# Side-chain changes in a minibinder against an HTH hxlR-type domain-containing protein

The target was an HTH hxlR-type domain-containing protein.

Target sequence: MTESELNKAIAPASYALNILAGKWNLKILAVLCSYNEIRYNELKRKVYGITGTMLNQSLKDLIENGIVQRVQYNEVPSRVEYSLTGAGLELIPIFEQLFLWGENQLEKSKS

Starting binder sequence: MSEEEREILEAFMGLFSVIKSMRKSSSGEESEEEPNRRLDEIDRKLERMKKDPELLLAFAEILRRLQ

Structure prediction before any mutation:
């Protein structure tokens, strides 16, 4: 298998890891999995040690990847909320299936 | 099960466990296991997976088997 063929075979997994991995992405996603929607300052408080600059960059990346959405409600003063998109929410059952599959595999690995 | 598969499963089993605990209101527990500390450990594993073609291929195979 050439390097090009290998890259094509692993590209979907690599793409998923690029969304999940990263100093802050995983923590932001975990918080968003726990809240239906959340304001910027509350999200910042719940992610230990994140700065505004780091949060802005991570949210931009996650929004551009279609995993996080930013919704501005037209009220006075305006309110902005962050949440998982439908695609982002689909990660939860995938993680659950990996957990269940992993439990089964680990039981099979015992001698 | 290979070492690669075990490492991948442990990372994602840990991730789901943290998310599950965060979705439940675990108020009152002073043991404050910091979900962020656990997520740091998991992130380190995911970063290794991103950089290791054998782990990436193993992960891709696991995902295909779940479909």
């Amino acid at each position: 298998m050439t390097e090009s063929e290998l890259n094509k075979a692993i590209a979907p997994a690599s793409y998923a890891l690029n969304i999940l991995a990263g100093k802050w992405n995983l923590k932001i996603l975990a918080v968003l999995c726990s809240y239906n929607e959340i304001r910027y300052n509350e999200l910042k408080r719940k992610v230990y040690g994140i700065t505004g600059t780091m949060l802005n960059q991570s949210l931009k990346d996650l929004i551009e990847n279609g995993i996080v959405q930013r919704v501005q409600y037209n009220e006075v003063p305006s309110r902005v909320e962050y949440s998982l998109t439908g695609a982002g929410l689909e990660l939860i059952p995938i993680f659950e299936q990996l957990f269940l599959w992993g439990e089964n595999q680990l039981e099979k690995s015992k001698s | 099960m290979s070492e690669e598969e075990r490492e991948i499963l442990e990372a994602f089993m840990g991730l789901f466990s943290v998310i599950k605990s965060m979705r439940k209101s675990s108020s009152g527990e002073e043991s404050e296991e910091e979900p962020n500390r656990r997520l740091d450990e998991i992130d380190r594993k995911l970063e290794r997976m991103k950089k290791d073609p054998e782990l990436l291929l193993a992960f891709a195979e696991i995902l295909r088997r779940l479909q």

Every structure and binding outcome described here came from computation, and none was measured in an experiment.

## 1. D43->N + L57->E

With D43->N + L57->E, predicted binding was about as strong as in the parent, the best design so far and here the starting sequence. On binder helix 2, N43 kept the aspartate's hydrogen bond to the backbone of target G22, suggesting that this bond needed no charge. On helix 3, E57 still lay against target I10 and also reached L6, while binder L46 lost target L17. Neither change was carried forward.

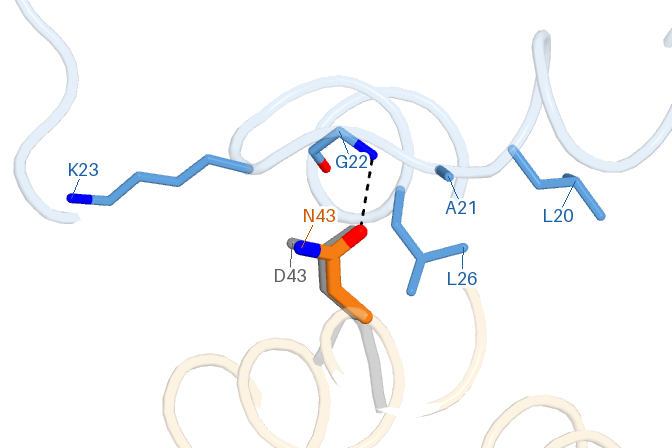
D43->N beside target G22 and K23, with the old side chain gray, the new one orange and target residues blue. Each close-up shows one of several predicted models, with close polar atoms joined by dashes; only those that persist from model to model count as bonds in the text.

## 2. R23->M + R65->V

Of the parent and the R23->M + R65->V candidate, the better predicted binder was the parent. R23, on binder helix 1, had hydrogen-bonded to the backbone of target C33 and rested against S34. Methionine, whose side chain cannot donate that bond, only touched C33. On helix 3, the short V65 gave up the arginine's contact with target W101. Either loss could have mattered, and both arginines stayed.

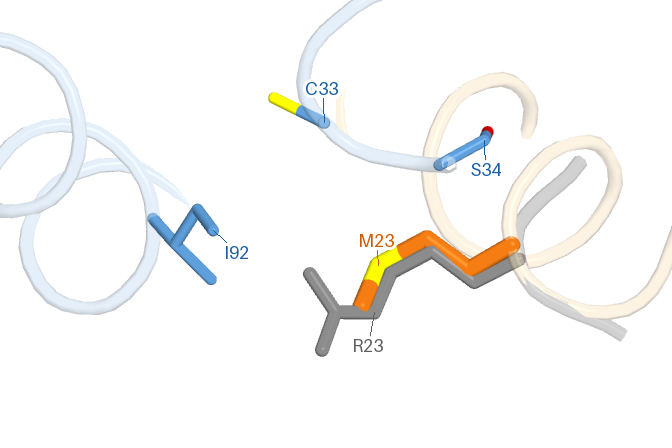
R23->M near target C33, S34 and I92.

## 3. E32->I + D43->N

The pair E32->I + D43->N was predicted to enhance affinity. On binder helix 2, E32 had made no lasting contact, whereas I32 settled against target K46 and Y48, whose aliphatic stem and aromatic ring suit a nonpolar neighbor. N43 kept the backbone hydrogen bond to target G22 and added packing there, and binder E33 gained a hydrogen bond to target Y48. The new contacts around Y48 offered a plausible explanation, although neither change was tested alone. This candidate became the parent.

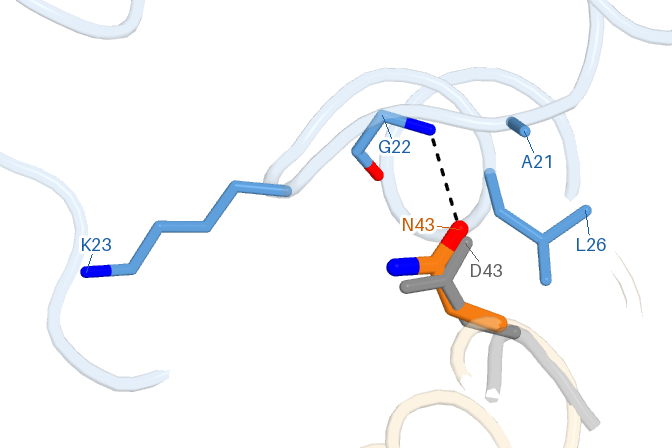
D43->N with target A21, G22, K23 and L26.

## 4. I19->E + E33->F

In the I19->E + E33->F candidate, computed binding was far weaker than in the parent. The complex could not be modelled reliably, so the new contacts were unknown. In the parent, I19 of helix 1 nestled among target A30, C33 and F95, where burying a carboxylate would probably be costly. Phenylalanine also lacked the polar group that let binder E33 hydrogen-bond to target Y48. The parent was kept.

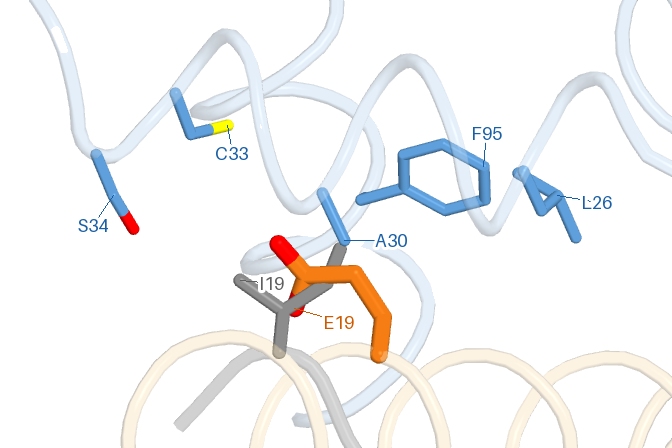
I19->E with target A30, C33 and F95.

## 5. E3->P + E33->R

Between the parent and E3->P + E33->R, neither was clearly the better predicted binder. Position 3, early in binder helix 1, made no stable target contact with either side chain. R33 both hydrogen-bonded to and lay against target Y48, as glutamate had, suggesting that the sign of the charge mattered little there. Binder L66 lost its contact with target Q97, and the parent remained.

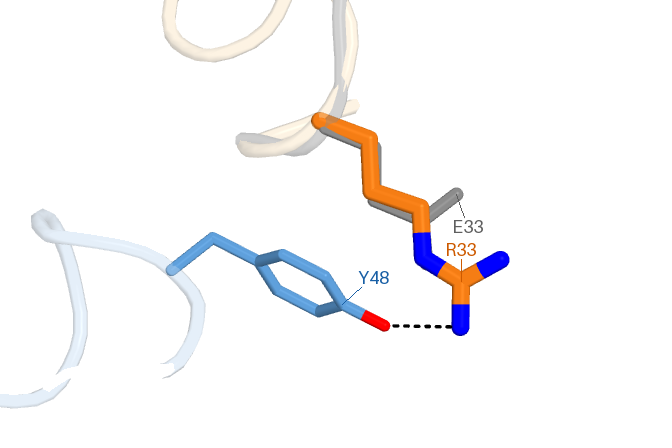
E33->R beside target Y48.

## 6. I19->L + M49->V

Together, I19->L + M49->V reduced predicted affinity. Binder L19 still met target A30, C33 and F95, and V49 on helix 2 still met target L17. Elsewhere, however, binder L46 lost target L20, A21 and L26, while new contacts formed at target W101 and L106. Altered branching and length may have shifted how the helices sat, even with the nonpolar chemistry preserved. Both changes were dropped.

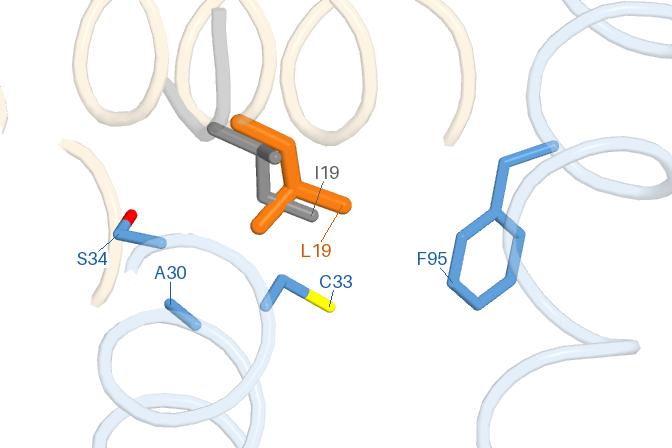
I19->L among target A30, C33, S34 and F95.

## 7. S25->T + K50->Q

With S25->T + K50->Q, the modelled association was about as strong as the parent's. S25, in a binder loop, had only grazed target Y35, and T25 held no contact. On helix 2, Q50 preserved the lysine's packing against target L17 and its hydrogen bond to N18, and added A21. A long neutral polar side chain thus appeared able to do the same job. The parent was unchanged.

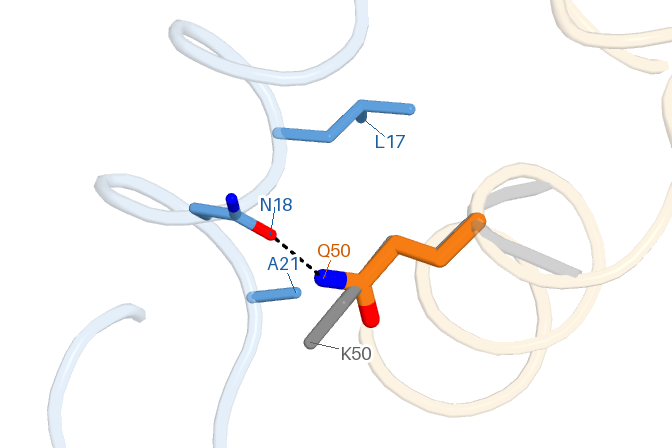
K50->Q beside target L17, N18 and A21.

## 8. R6->Y + E33->P

Comparing R6->Y + E33->P with the parent, the prediction favored the parent. Y6 on binder helix 1 made fuller contact with target L106, but P33 no longer engaged target Y48. Its neighbors suffered too: binder I32 lost target K46 and Y48, and binder N36 lost its hydrogen bond to the K46 backbone. Proline lacks a backbone NH and restricts the chain, so it may have reshaped this part of helix 2. Neither change was kept.

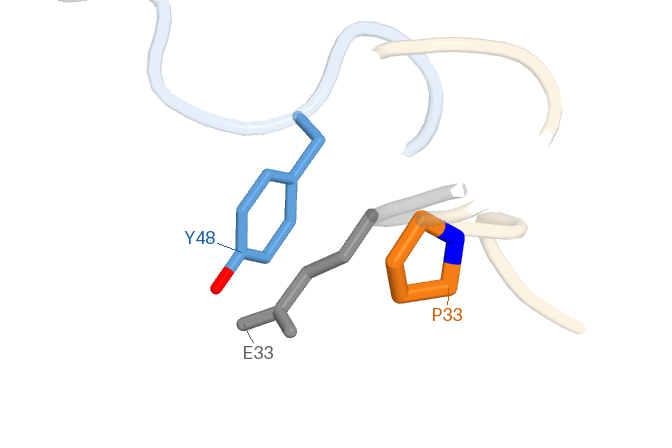
E33->P near target Y48.

## 9. L56->D + A60->V

The combination L56->D + A60->V sharply reduced computed affinity. On binder helix 3, L56 had covered target I10, A13 and S14, whereas D56 merely brushed L17. V60 made firmer contact with target I10, but binder E33, N43 and E47 lost their earlier hydrogen bonds as others formed. A short, charged side chain probably suited this mostly nonpolar surface poorly, though the added bulk of valine could also have displaced the binder. The parent stayed.

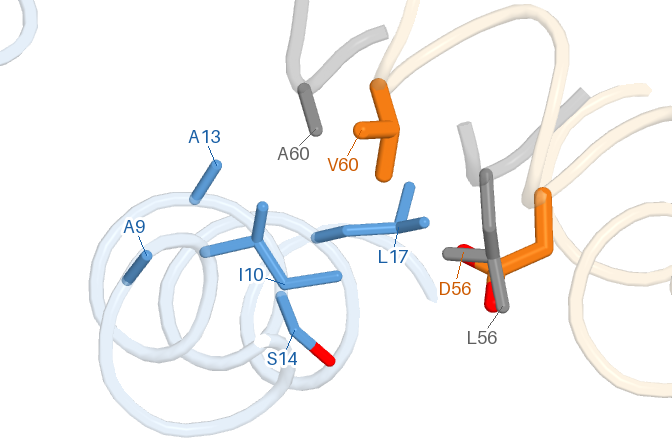
L56->D + A60->V with target A9, I10, A13, S14 and L17.

## 10. M22->E + L56->M

For M22->E + L56->M, predicted binding was much weaker than for the parent. No trustworthy bound arrangement emerged. In the parent, M22 of helix 1 lay on target A30 and V31, whose side chains offer nothing to compensate a charge. That made glutamate the likelier cause, but replacing the leucine that covered target I10, A13 and S14 may have contributed. Both changes were discarded.

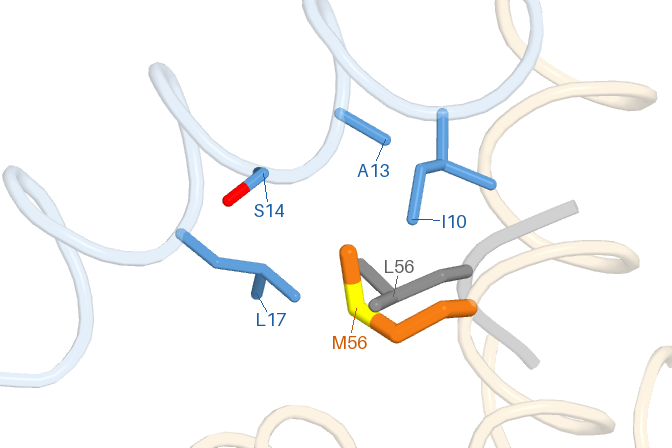
L56->M with target I10, A13, S14 and L17.

## 11. D40->E + N43->H

Of D40->E + N43->H and the parent, the parent was expected to bind better. On binder helix 2, E40 maintained the salt bridge to target K27. The larger H43 hydrogen-bonded to the backbone of target A21 instead of G22 and leaned on A21 and K23, while binder E47 also lost its bond to G22. This target loop seemed to prefer a compact partner, although the longer acid at position 40 was not ruled out. The parent was retained.

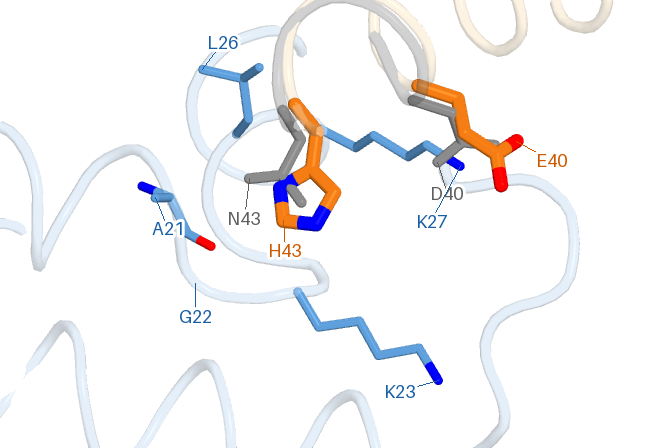
D40->E + N43->H near target A21, G22, K23 and K27.

## 12. L56->F + L66->M

In the model, L56->F + L66->M lowered affinity. Both positions lay on binder helix 3. F56 kept the leucine's contacts and extended to target L17, while M66 kept target L98 but lost Q97. Binder L46 lost target L17, and binder E33 lost its hydrogen bond to target Y48. The ring may have won its extra contact by crowding out a neighbor. Both leucines stayed.

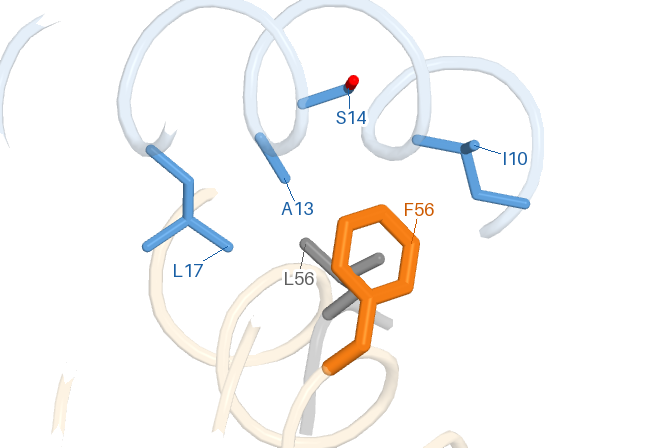
L56->F against target I10, A13, S14 and L17.

## 13. E5->V + L46->F

In the E5->V + L46->F candidate, predicted binding was stronger than in the parent. On binder helix 1, E5 had scarcely reached target W101, whereas V5 packed against it, giving the indole a nonpolar partner. On helix 2, F46 retained target L17, L20 and L26, though not A21. Its broad ring may have filled the space between these leucines more fully, but the gain could not be assigned to either change alone. This candidate became the parent.

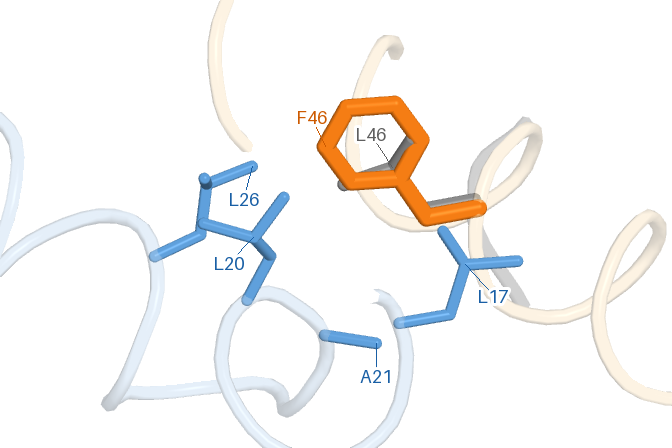
L46->F among target L17, L20, A21 and L26.

## 14. F16->M + N43->D

Between F16->M + N43->D and the parent, the better computed binder was the parent. M16 on binder helix 1 touched the same target residues as before, F95, E96 and F99, though a flexible chain may have matched the two aromatic rings less well. D43 kept the hydrogen bond to target G22 but lost the packing that asparagine had provided. Either difference could explain the decline, and neither change was adopted.

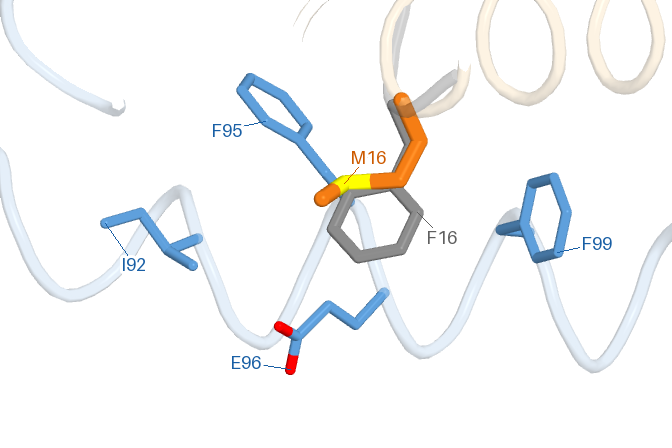
F16->M beside target F95, E96 and F99.

## 15. I42->L + F59->T

The pair I42->L + F59->T was predicted to reduce affinity. On binder helix 2, L42 only skimmed target L26, against which isoleucine had packed. On helix 3, the small, polar T59 hardly reached target A13 and L17, which the phenyl ring had covered. Looser nonpolar packing at one or both sites was the probable cause. The parent stood.

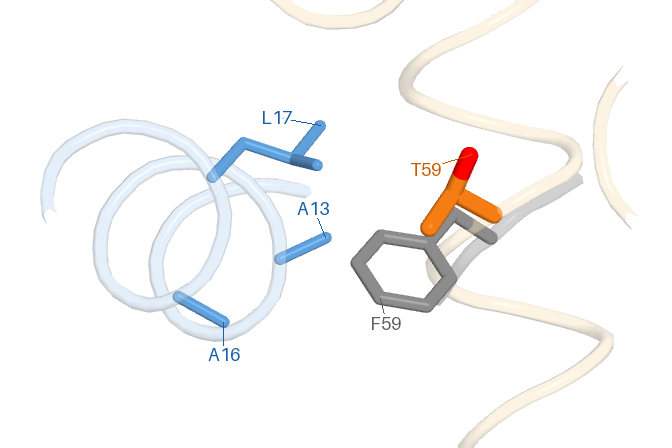
F59->T near target A13, A16 and L17.

## 16. E33->W + F46->Y

With E33->W + F46->Y, modelled binding was far weaker than the parent's. The binder could not be placed with confidence, leaving only the old contacts as a guide. Tyrosine would have brought a hydroxyl toward target L17, L20 and L26, whose side chains cannot hydrogen-bond. Tryptophan would have added considerable bulk where binder E33 bonded to target Y48. Either could have been disruptive, and both were set aside.

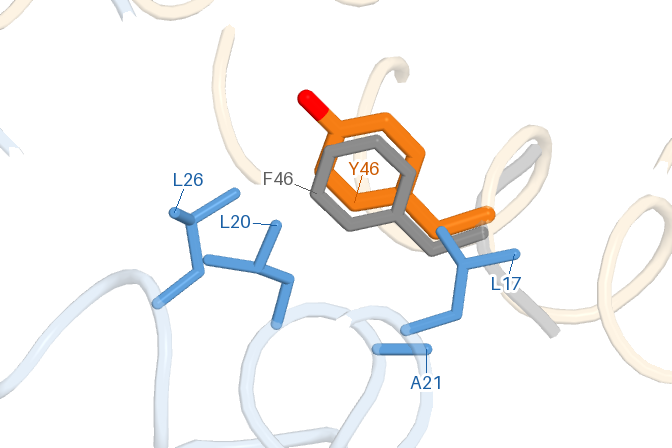
F46->Y with target L17, L20, A21 and L26.

## 17. L15->R + F46->L

Of the parent and L15->R + F46->L, the parent was by far the better predicted binder. The candidate gave no dependable model of the complex. Leucine at binder position 46 had been accommodated in earlier parents, so suspicion fell mainly on R15. It put a long, charged side chain where helix 1 had met the nonpolar target residues L26 and F95. Neither change went forward.

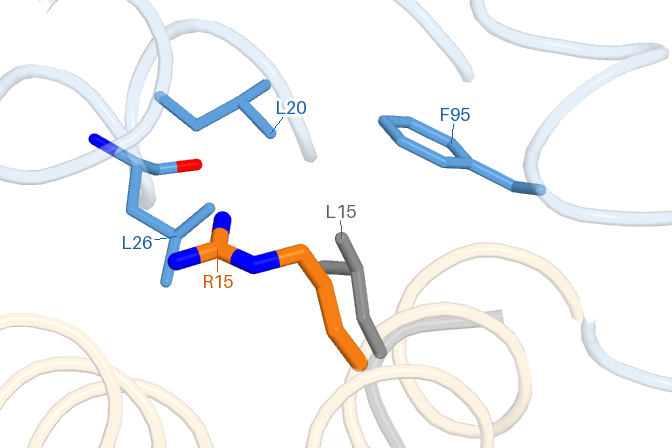
L15->R near target L20, L26 and F95, with the candidate superimposed on the earlier design's pose.

## 18. I32->M + F59->Y

Together, I32->M + F59->Y lowered expected affinity. Binder M32 kept target K46 and Y48 and added a hydrogen bond from its own backbone to Y48, while binder Y59 still covered target A13 and L17. Binder N43 and L56 lost packing on target G22 and A13 respectively, but other contacts appeared, so the contacts gave no clear explanation. The parent was kept.

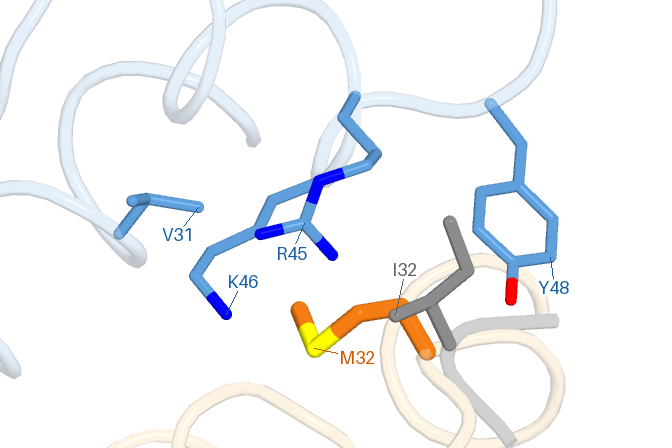
I32->M beside target K46 and Y48.

## The final design and what the target favored

The best design overall was candidate 13, which carried E5->V + E32->I + D43->N + L46->F and was predicted to bind far better than the starting sequence.

Final binder sequence: MSEEVREILEAFMGLFSVIKSMRKSSSGEESIEEPNRRLDEINRKFERMKKDPELLLAFAEILRRLQ

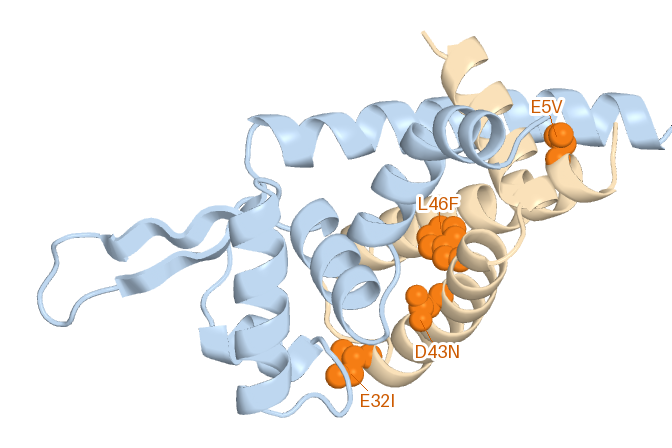
The whole final complex, with the target pale blue, the binder pale orange and the side chains that differ from the start as orange spheres.

In the confidently modelled final complex, nonpolar side chains carried most of the interface. On binder helix 1, L15, I19 and M22 covered the patch formed by target L26, A30, V31 and F95, while V5, L9, F12, M13 and F16 followed the target helix from F95 to L106. On helix 2, the predictions favored isoleucine at 32 against target K46 and Y48, L39 and I42 against target L26, and phenylalanine at 46 among the target's leucines. On helix 3, they favored leucine at 56 and phenylalanine at 59 around target A13.

Among the binder's polar positions, the predictions favored a hydrogen-bonding side chain at 33 for target Y48, an acid at 40 for target K27, a compact asparagine at 43 for target G22, and arginine at 23 for the backbone of target C33. Binder positions 3, 25, 50 and 57 tolerated the alternatives tried.

Because changes came in pairs, preferences at single positions remained inferences. With that caution, the predictions argued against charges at binder positions 15, 19, 22 and 56, proline or aromatic rings at 33, and hydroxyl groups at 46 and 59. They favored nonpolar side chains whose shapes fitted the target while leaving neighboring contacts in place.